Biochemist: The target is a DUF2591 domain-containing protein from Pseudomonas: MPSMIKVSTCDLAGKALLWAVEMVDGPIPQAAGQLQLPLGGQAIDDATGEHLIQKHGMWIERGYSWPWLACVSGHPLDRQPGDTRAEAAARAVVHHARGETINVPKELCQ

The starting design is a 76-residue minibinder: SERERAYEVMRRVEKHIFAQAARVRRMLKAGEITPEEKAELMRKFEEAYQRIDSAYRRGASARELRRLFERAKKIV

Modelled complex:
């Protein structure tokens, strides 16, 4: 039985973040060629981030404390931080769907 | 420099207001406030944040930003 842990949405990173996005928003499209990323693969890349931004019509901007802030709801205080546009966008998707926390498999958290 | 000091104030403002917004969302989920109360608090937080952000963008000093922030803390 996989162990689940509760993680703050604004702290999701790497494999856990990718997993969380797919859980709440469905499989992430690959570029042409049908390559599928393994569950728990690499960090969300720029192309995936731009896909999510377009899909959800996100507001994204630079922050003072974080390089990027992204928001699905249009509500400025729901914005999620990220070191990249993709990370912020992915966290915003998860936050919109699940709020402040989400349960993720422990083995995906480094 | 003065711009670096002002920017540092904005970093603190941003972190504080985001933390308060998170607290309000937790209060709603815990049933401690109503959706209407949450909406009003968030509106006030947004107004306070935007006032300080606008002042920074207009070139306000770190001292002025701190004064605005202290006033905002009475409602945030």
């Amino acid at each position: 039985m996989p162990s689940m842990i509760k993680v703050s949405t604004c702290d999701l990173a790497g494999k856990a973040l990718l997993w969380a996005v797919e859980m709440v928003d469905g499989p992430i499209p690959q570029a042409a060629g049908q390559l599928q990323l393994p569950l728990g693969g690499q960090a969300i890349d720029d192309a995936t981030g731009e896909h999510l931004i377009q899909k959800h019509g996100m507001w994204i901007e630079r922050g003072y404390s974080w390089p990027w802030l992204a928001c699905v709801s249009g509500h400025p205080l729901d914005r999620q931080p990220g070191d990249t546009r993709a990370e912020a966008a992915a966290r915003a998707v998860v936050h919109h769907a699940r709020g402040e926390t989400i349960n993720v498999p422990k083995e995906l958290c480094q | 420099s003065e711009r670096e000091r002002a920017y540092e104030v904005m970093r603190r403002v941003e972190k504080h207001i985001f933390a308060q917004a998170a607290r309000v969302r937790r209060m709603l989920k815990a049933g401690e406030i109503t959706p209407e109360e949450k909406a009003e608090l968030m509106r006030k937080f947004e107004e306070a944040y935007q006032r300080i952000d606008s002042a920074y963008r207009r070139g306000a000093s770190a001292r002025e930003l701190r004064r605005l922030f202290e006033r905002a803390k009475k409602i945030v």

Where do they meet?

Structural biologist: The binder's first two helices face the target's Gly63 to Trp66 loop, a nonpolar patch of Leu69, Pro76 and Leu77, and the acidic Asp78 and Glu100. All structures and outcomes here are computed predictions, plausible but not verified by measurement.

Biochemist: What happens in the first trial, with Arg25→His + Glu46→Met in the binder?

Structural biologist: Arg25, on helix 1, forms salt bridges with target Asp78 and Glu100, hydrogen-bonds to the Leu77 backbone and rests against His95. Glu46, on helix 2, touches target Pro76. Predicted affinity decreases, and no reliable pose emerges. Histidine, shorter and mostly neutral, probably cannot replace those salt bridges.

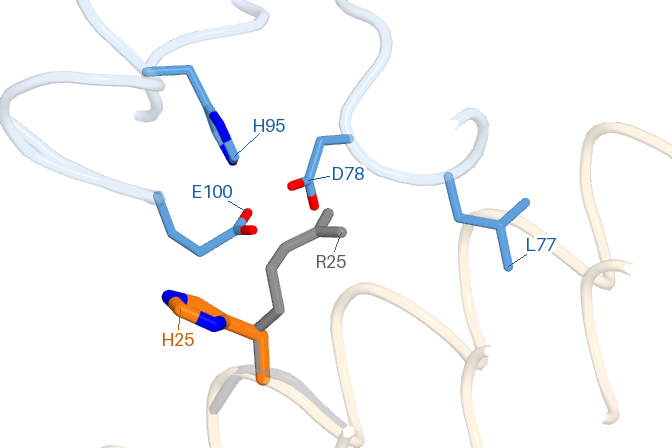
Arg25→His overlaid on the earlier pose, with the old side chain gray, the new one orange, and target Leu77, Asp78, His95 and Glu100 blue. Only one of the repeated predictions is pictured each time, with dashes for its possible hydrogen bonds; the text follows the consensus of the predictions, so the two can differ.

Biochemist: And Glu14→Lys + Tyr56→Phe?

Structural biologist: Glu14, on helix 1, hydrogen-bonds to the target backbone at Tyr64 and Ser65, while Tyr56, on helix 2, leans on Tyr64. The modelled interface deteriorates sharply, leaving the binder's placement uncertain. Lysine cannot accept hydrogen bonds as a carboxylate does, making it the likelier cause.

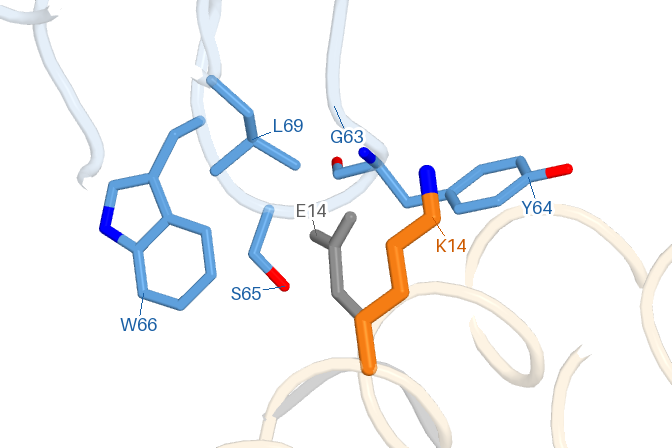
Glu14→Lys overlaid on the earlier pose, beside target Gly63 to Trp66.

Biochemist: What about Phe18→Glu + Arg25→Leu?

Structural biologist: Phe18, on helix 1, sits against target Trp66, Leu69 and Arg79, and Arg25 bridges the acidic pair. Predicted affinity decreases greatly, with no dependable pose. Putting charge into a largely nonpolar contact and removing the salt bridges could both contribute.

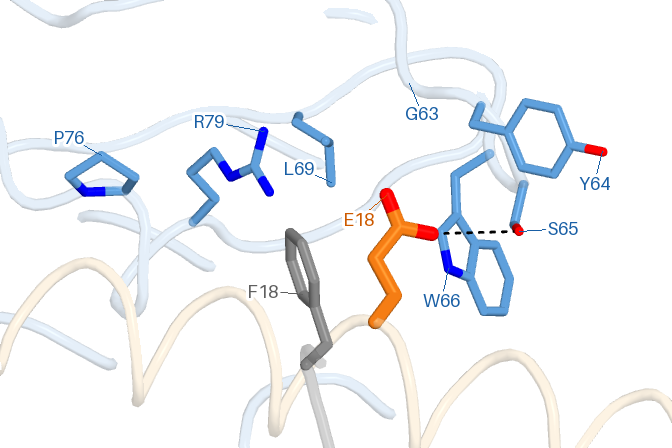
Phe18→Glu near target Trp66, Leu69 and Arg79.

Biochemist: What does Arg25→His do alone?

Structural biologist: This isolates the arginine's links to target Leu77, Asp78, His95 and Glu100. It is predicted to be very harmful, and the pose is unresolved. The earlier pair fared less badly, so Met46 may have compensated in part.

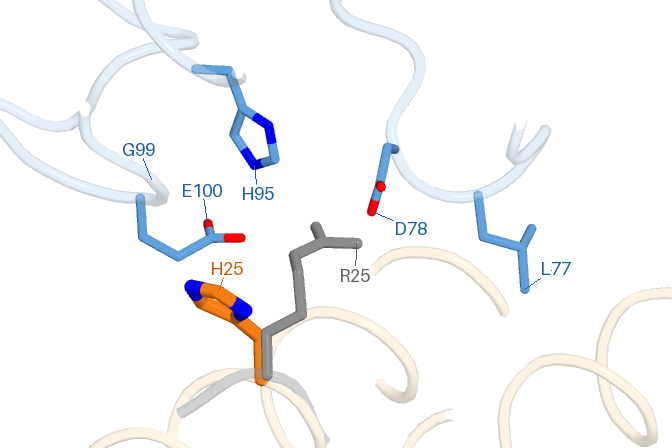
Arg25→His overlaid on the earlier pose, facing target Asp78, His95 and Glu100.

Biochemist: How about Met10→Phe + Phe18→Trp?

Structural biologist: Met10, on helix 1, touches target Tyr64, and Phe18 meets Trp66, Leu69 and Arg79. The modelled interface deteriorates severely, and the binder cannot be placed reliably. Either larger side chain might crowd the target.

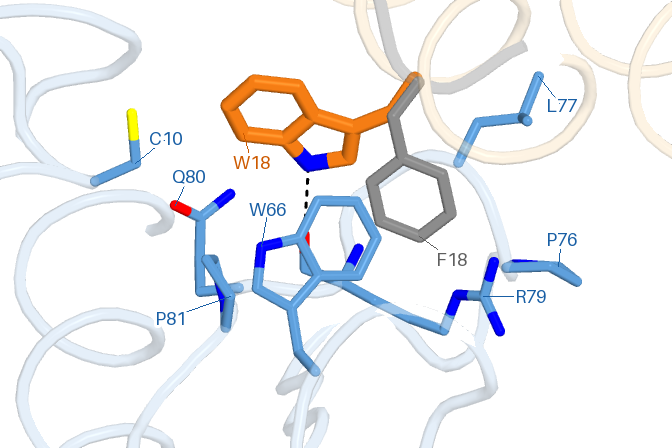
Phe18→Trp near target Trp66, Leu77 and Arg79.

Biochemist: And Ile17→Lys + Arg25→Asn?

Structural biologist: Ile17, on helix 1, touches target Leu77, whose backbone bonds to Arg25. Predicted affinity decreases steeply, without a trustworthy pose. Lysine brings charge beside a leucine and asparagine cannot form salt bridges, so either could be responsible.

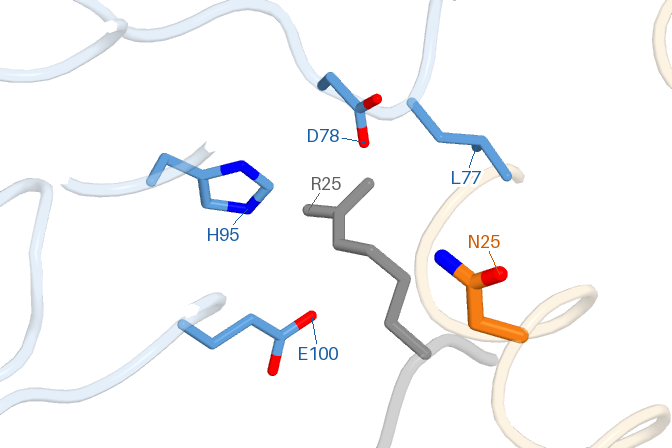
Arg25→Asn with target Leu77, Asp78, His95 and Glu100.

Biochemist: What comes of Glu14→Val?

Structural biologist: Glu14 nestles against target Gly63, Tyr64 and Trp66 while bonding to that loop's backbone. The mutation is predicted to be very harmful. No clear pose remains, presumably because valine's short, nonpolar side chain cannot make those hydrogen bonds.

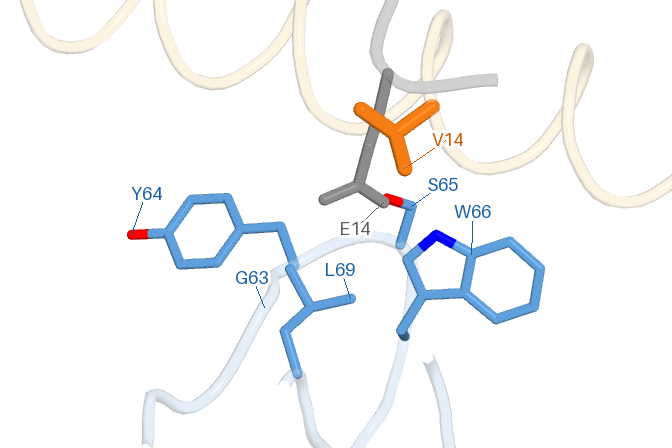
Glu14→Val beside target Gly63 to Trp66.

Biochemist: And Arg11→Lys + Tyr49→Met?

Structural biologist: Arg11, on helix 1, touches target Tyr64 and bonds through its own backbone to Ser65. Tyr49, on helix 2, only grazes target Tyr64 and Arg79. Predicted affinity increases, and this becomes the working design. Lys11 keeps both interactions and also lies against Ser65, while Met49 settles on Tyr64. Flexible methionine may fit more closely than the ring, but neither mutation can be credited alone.

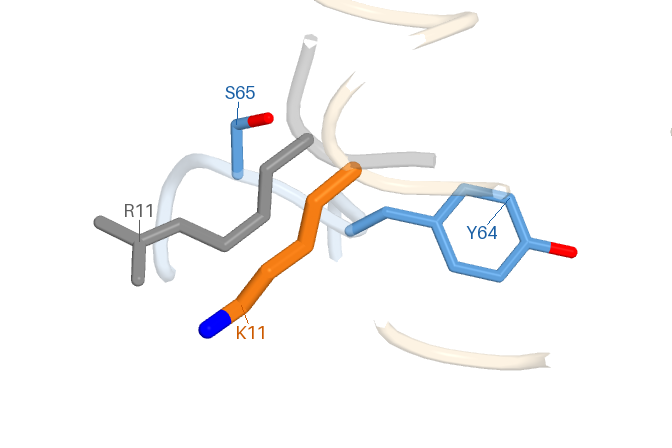
Arg11→Lys beside target Tyr64 and Ser65.

Biochemist: From there, what about Phe18→Leu + Phe45→Leu?

Structural biologist: Phe18 now contacts target Trp66, Leu69, Leu77 and Arg79, and Phe45, on helix 2, meets Leu77. The modelled interface improves, so both mutations are carried forward. Leu18 retains Leu69 and Leu77, while Leu45 only brushes Leu77. The reduced contacts do not explain the gain, though smaller side chains might let the helices seat more comfortably.

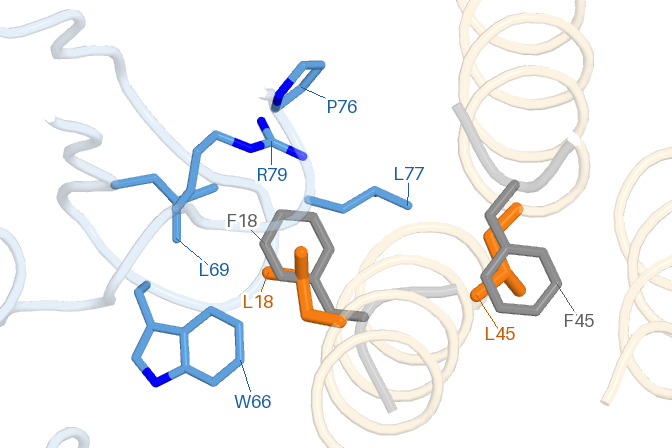
Phe18→Leu + Phe45→Leu with target Trp66, Leu69, Leu77 and Arg79.

Biochemist: How does Leu18→Ile fare?

Structural biologist: Leu18 lies against target Leu69 and Leu77. Predicted affinity decreases sharply. Ile18 keeps only Leu69, and binder Arg25 loses its packing against target Glu100. The two side chains are isomers, so shape seems decisive, with branching near the backbone fitting poorly.

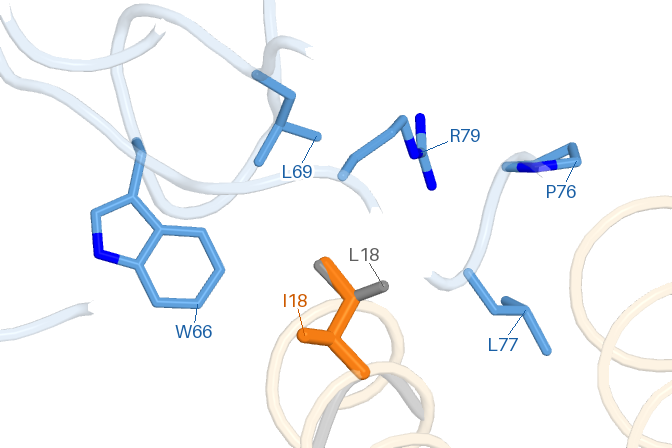
Leu18→Ile near target Leu69 and Leu77.

Biochemist: And Lys11→Tyr?

Structural biologist: Lys11 touches target Tyr64 and Ser65, with a backbone hydrogen bond to the latter. The mutation is predicted to be harmful. Tyr11 still touches Ser65 but loses that bond and Tyr64. Binder Glu14 gains a hydrogen bond and packing with target Ser65 but leaves Trp66, suggesting that the ring shifts the loop's fit.

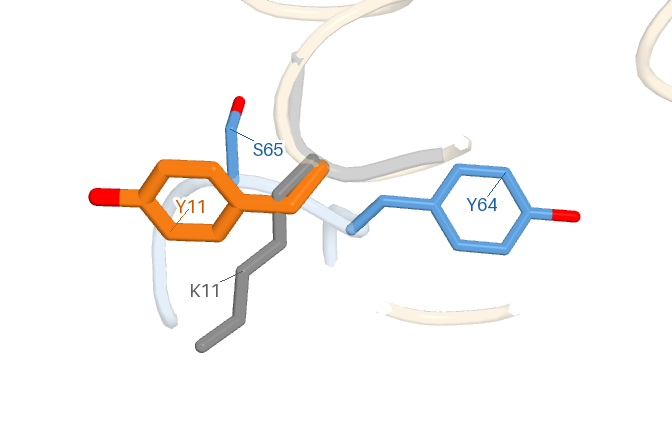
Lys11→Tyr beside target Tyr64 and Ser65.

Biochemist: What does Glu46→Leu do?

Structural biologist: In the working design, Glu46 rests on target Pro76 and Leu77. Predicted affinity increases, and the mutation is kept. Leu46 touches the same residues, so the benefit is probably chemical: leucine covers a nonpolar surface without the cost of stripping water from a carboxylate.

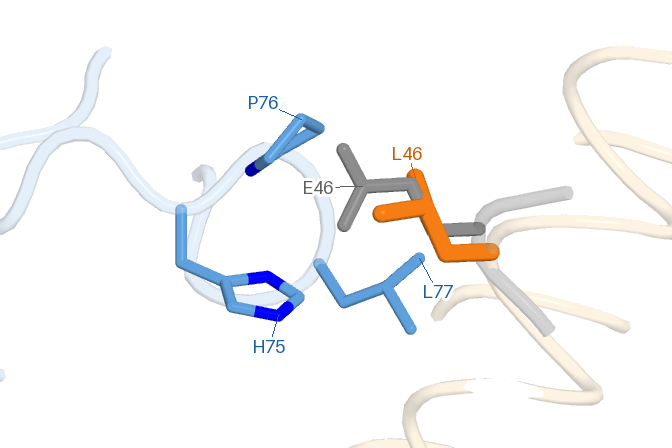
Glu46→Leu with target His75, Pro76 and Leu77.

Biochemist: What about Arg25→Leu + Arg26→His?

Structural biologist: Arg25 still bridges target Asp78 and Glu100, and its neighbour Arg26 touches Glu100. The modelled interface deteriorates greatly. His26 preserves its contact, but Leu25 merely skims Asp78, His95 and Glu100. Losing the salt bridges and the bond to the Leu77 backbone is the likely cause.

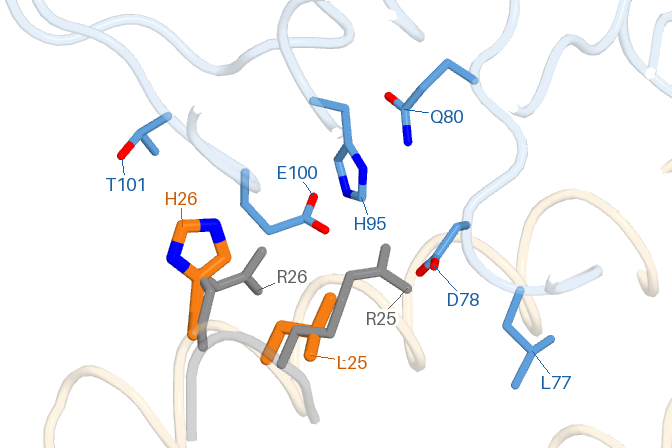
Arg25→Leu + Arg26→His facing target Asp78, His95 and Glu100.

Biochemist: And Met10→Tyr?

Structural biologist: Met10 leans on target Tyr64. Predicted affinity decreases. Tyr10 keeps that contact and binder Leu18 gains target Trp66, but binder Tyr7 loses its hydrogen bond to the Tyr64 backbone. Lys11 and Leu46 also lose packing against target Ser65 and Leu77, respectively. The bulkier ring may nudge the whole binder.

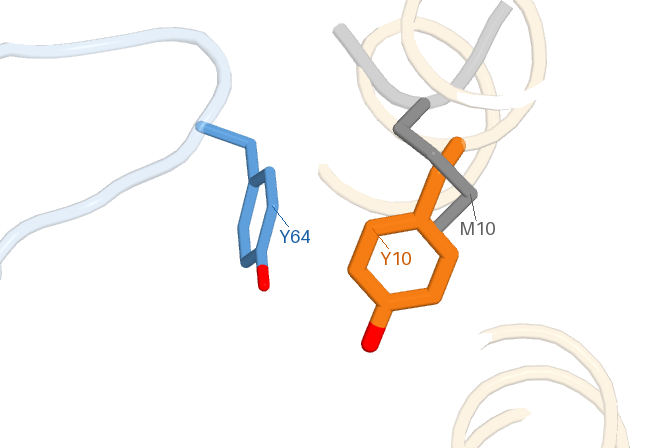
Met10→Tyr beside target Tyr64.

Biochemist: How does Leu18→Tyr + Ala21→Met turn out?

Structural biologist: Both helix 1 residues touch target Leu77, and Leu18 also meets Leu69. The pair is predicted to be very harmful and yields no convincing pose. Enlarging two side chains about a turn apart probably overfills the space around Leu77.

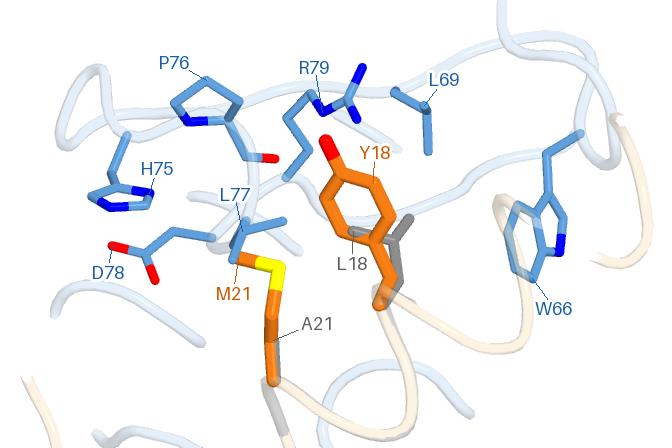
Leu18→Tyr + Ala21→Met overlaid on the earlier pose, near target Leu69 and Leu77.

Biochemist: And Tyr7→Ala + Gln50→Glu?

Structural biologist: Tyr7, on helix 1, touches target Tyr64 and bonds to its backbone, while Gln50, on helix 2, has no lasting contact. Predicted affinity is essentially unchanged, and the working design stays as it is. Neither new residue engages the target, but binder Lys15 gains target Ser65 and Leu18 gains Trp66. These may compensate, or Tyr7 may simply contribute little.

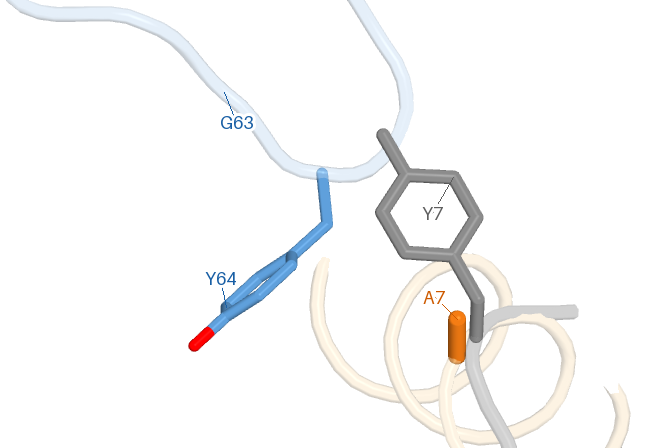
Tyr7→Ala near target Gly63 and Tyr64.

Biochemist: What happens with Leu45→Gly?

Structural biologist: Leu45 makes only glancing contact with target Leu77. Predicted affinity decreases greatly. Gly45 is similarly marginal, so contacts offer no explanation. Glycine may destabilize helix 2 or leave a gap in the binder's own packing.

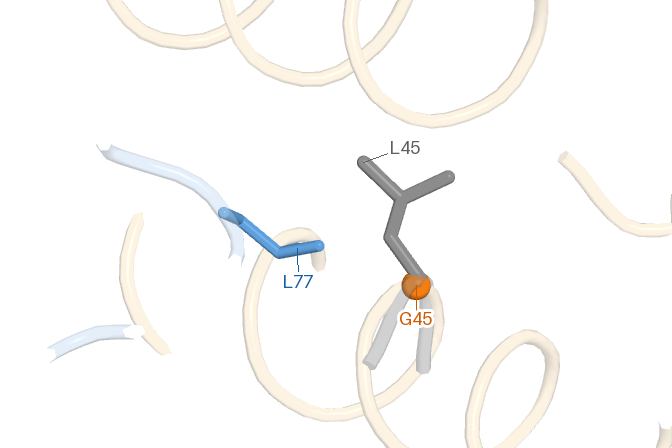
Leu45→Gly near target Leu77.

Biochemist: And Leu46→Ala + Arg57→Lys?

Structural biologist: Leu46 covers target Pro76 and Leu77, while Arg57, further along helix 2, has no persistent partner. The modelled interface deteriorates. Ala46 retains only Leu77, and Lys57 just grazes target Tyr64. Uncovering Pro76 is the likelier reason, though this trial does not isolate it.

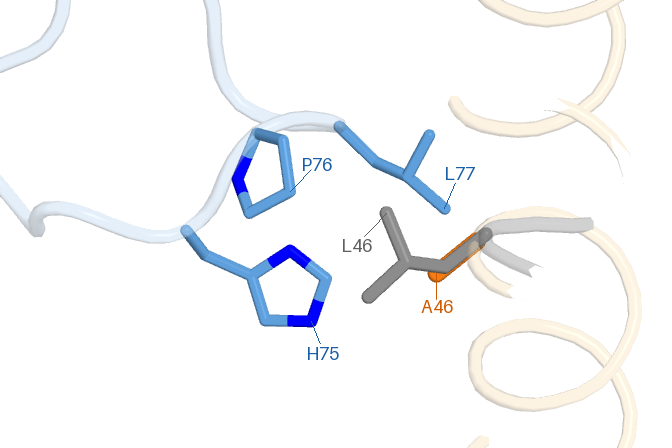
Leu46→Ala with target His75, Pro76 and Leu77.

Biochemist: What about Glu14→Met?

Structural biologist: Glu14 still lies along the target loop, bonding to the backbone of Tyr64 and Ser65. Predicted affinity decreases sharply, and the pose becomes uncertain. Methionine has comparable reach, so together with valine's result this points to a need for the carboxylate.

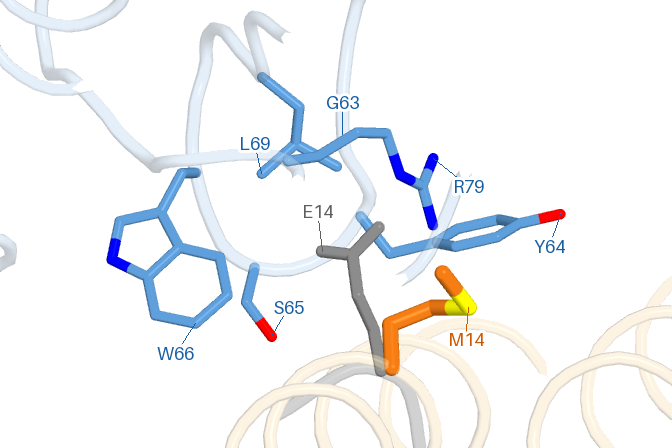
Glu14→Met overlaid on the earlier pose, beside target Gly63 to Trp66.

Biochemist: Which design ranks best overall?

Structural biologist: The one carrying Arg11→Lys + Phe18→Leu + Phe45→Leu + Glu46→Leu + Tyr49→Met. Its predicted affinity is far above the starting design's, and its interface is modelled with confidence, with Met49 now against target Leu77 and Arg79.

Its sequence is: SERERAYEVMKRVEKHILAQAARVRRMLKAGEITPEEKAELMRKLLEAMQRIDSAYRRGASARELRRLFERAKKIV

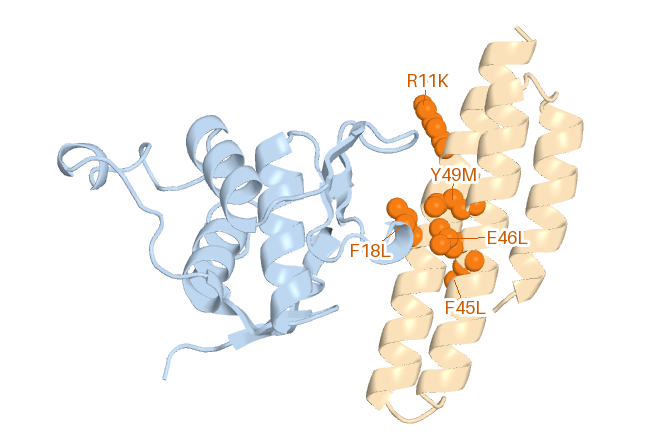
The final complex, with the target pale blue, the binder pale orange and side chains that differ from the start as orange spheres.

Biochemist: So what does this target want from a binder?

Structural biologist: The predictions favor two polar anchors on helix 1: Glu14 for the backbone of target Tyr64 and Ser65, and Arg25 for target Asp78, Glu100 and the Leu77 backbone. Between them, they favor moderately sized nonpolar side chains, with Leu18 against target Leu69 and Leu77, and Leu46 over Pro76 and Leu77. Binder Ala21, Met42 and Met49 complete that patch. Near target Tyr64, Met10 and Lys11 are each preferred to tyrosine, while binder Tyr7 appears dispensable.

They argue against replacing either anchor, against isoleucine at binder position 18 and against glycine at 45. Less certainly, since the mutations come in pairs, they also disfavor added bulk around 18 and 21, charge at 17 or 18, and a side chain at 46 too short to reach target Pro76.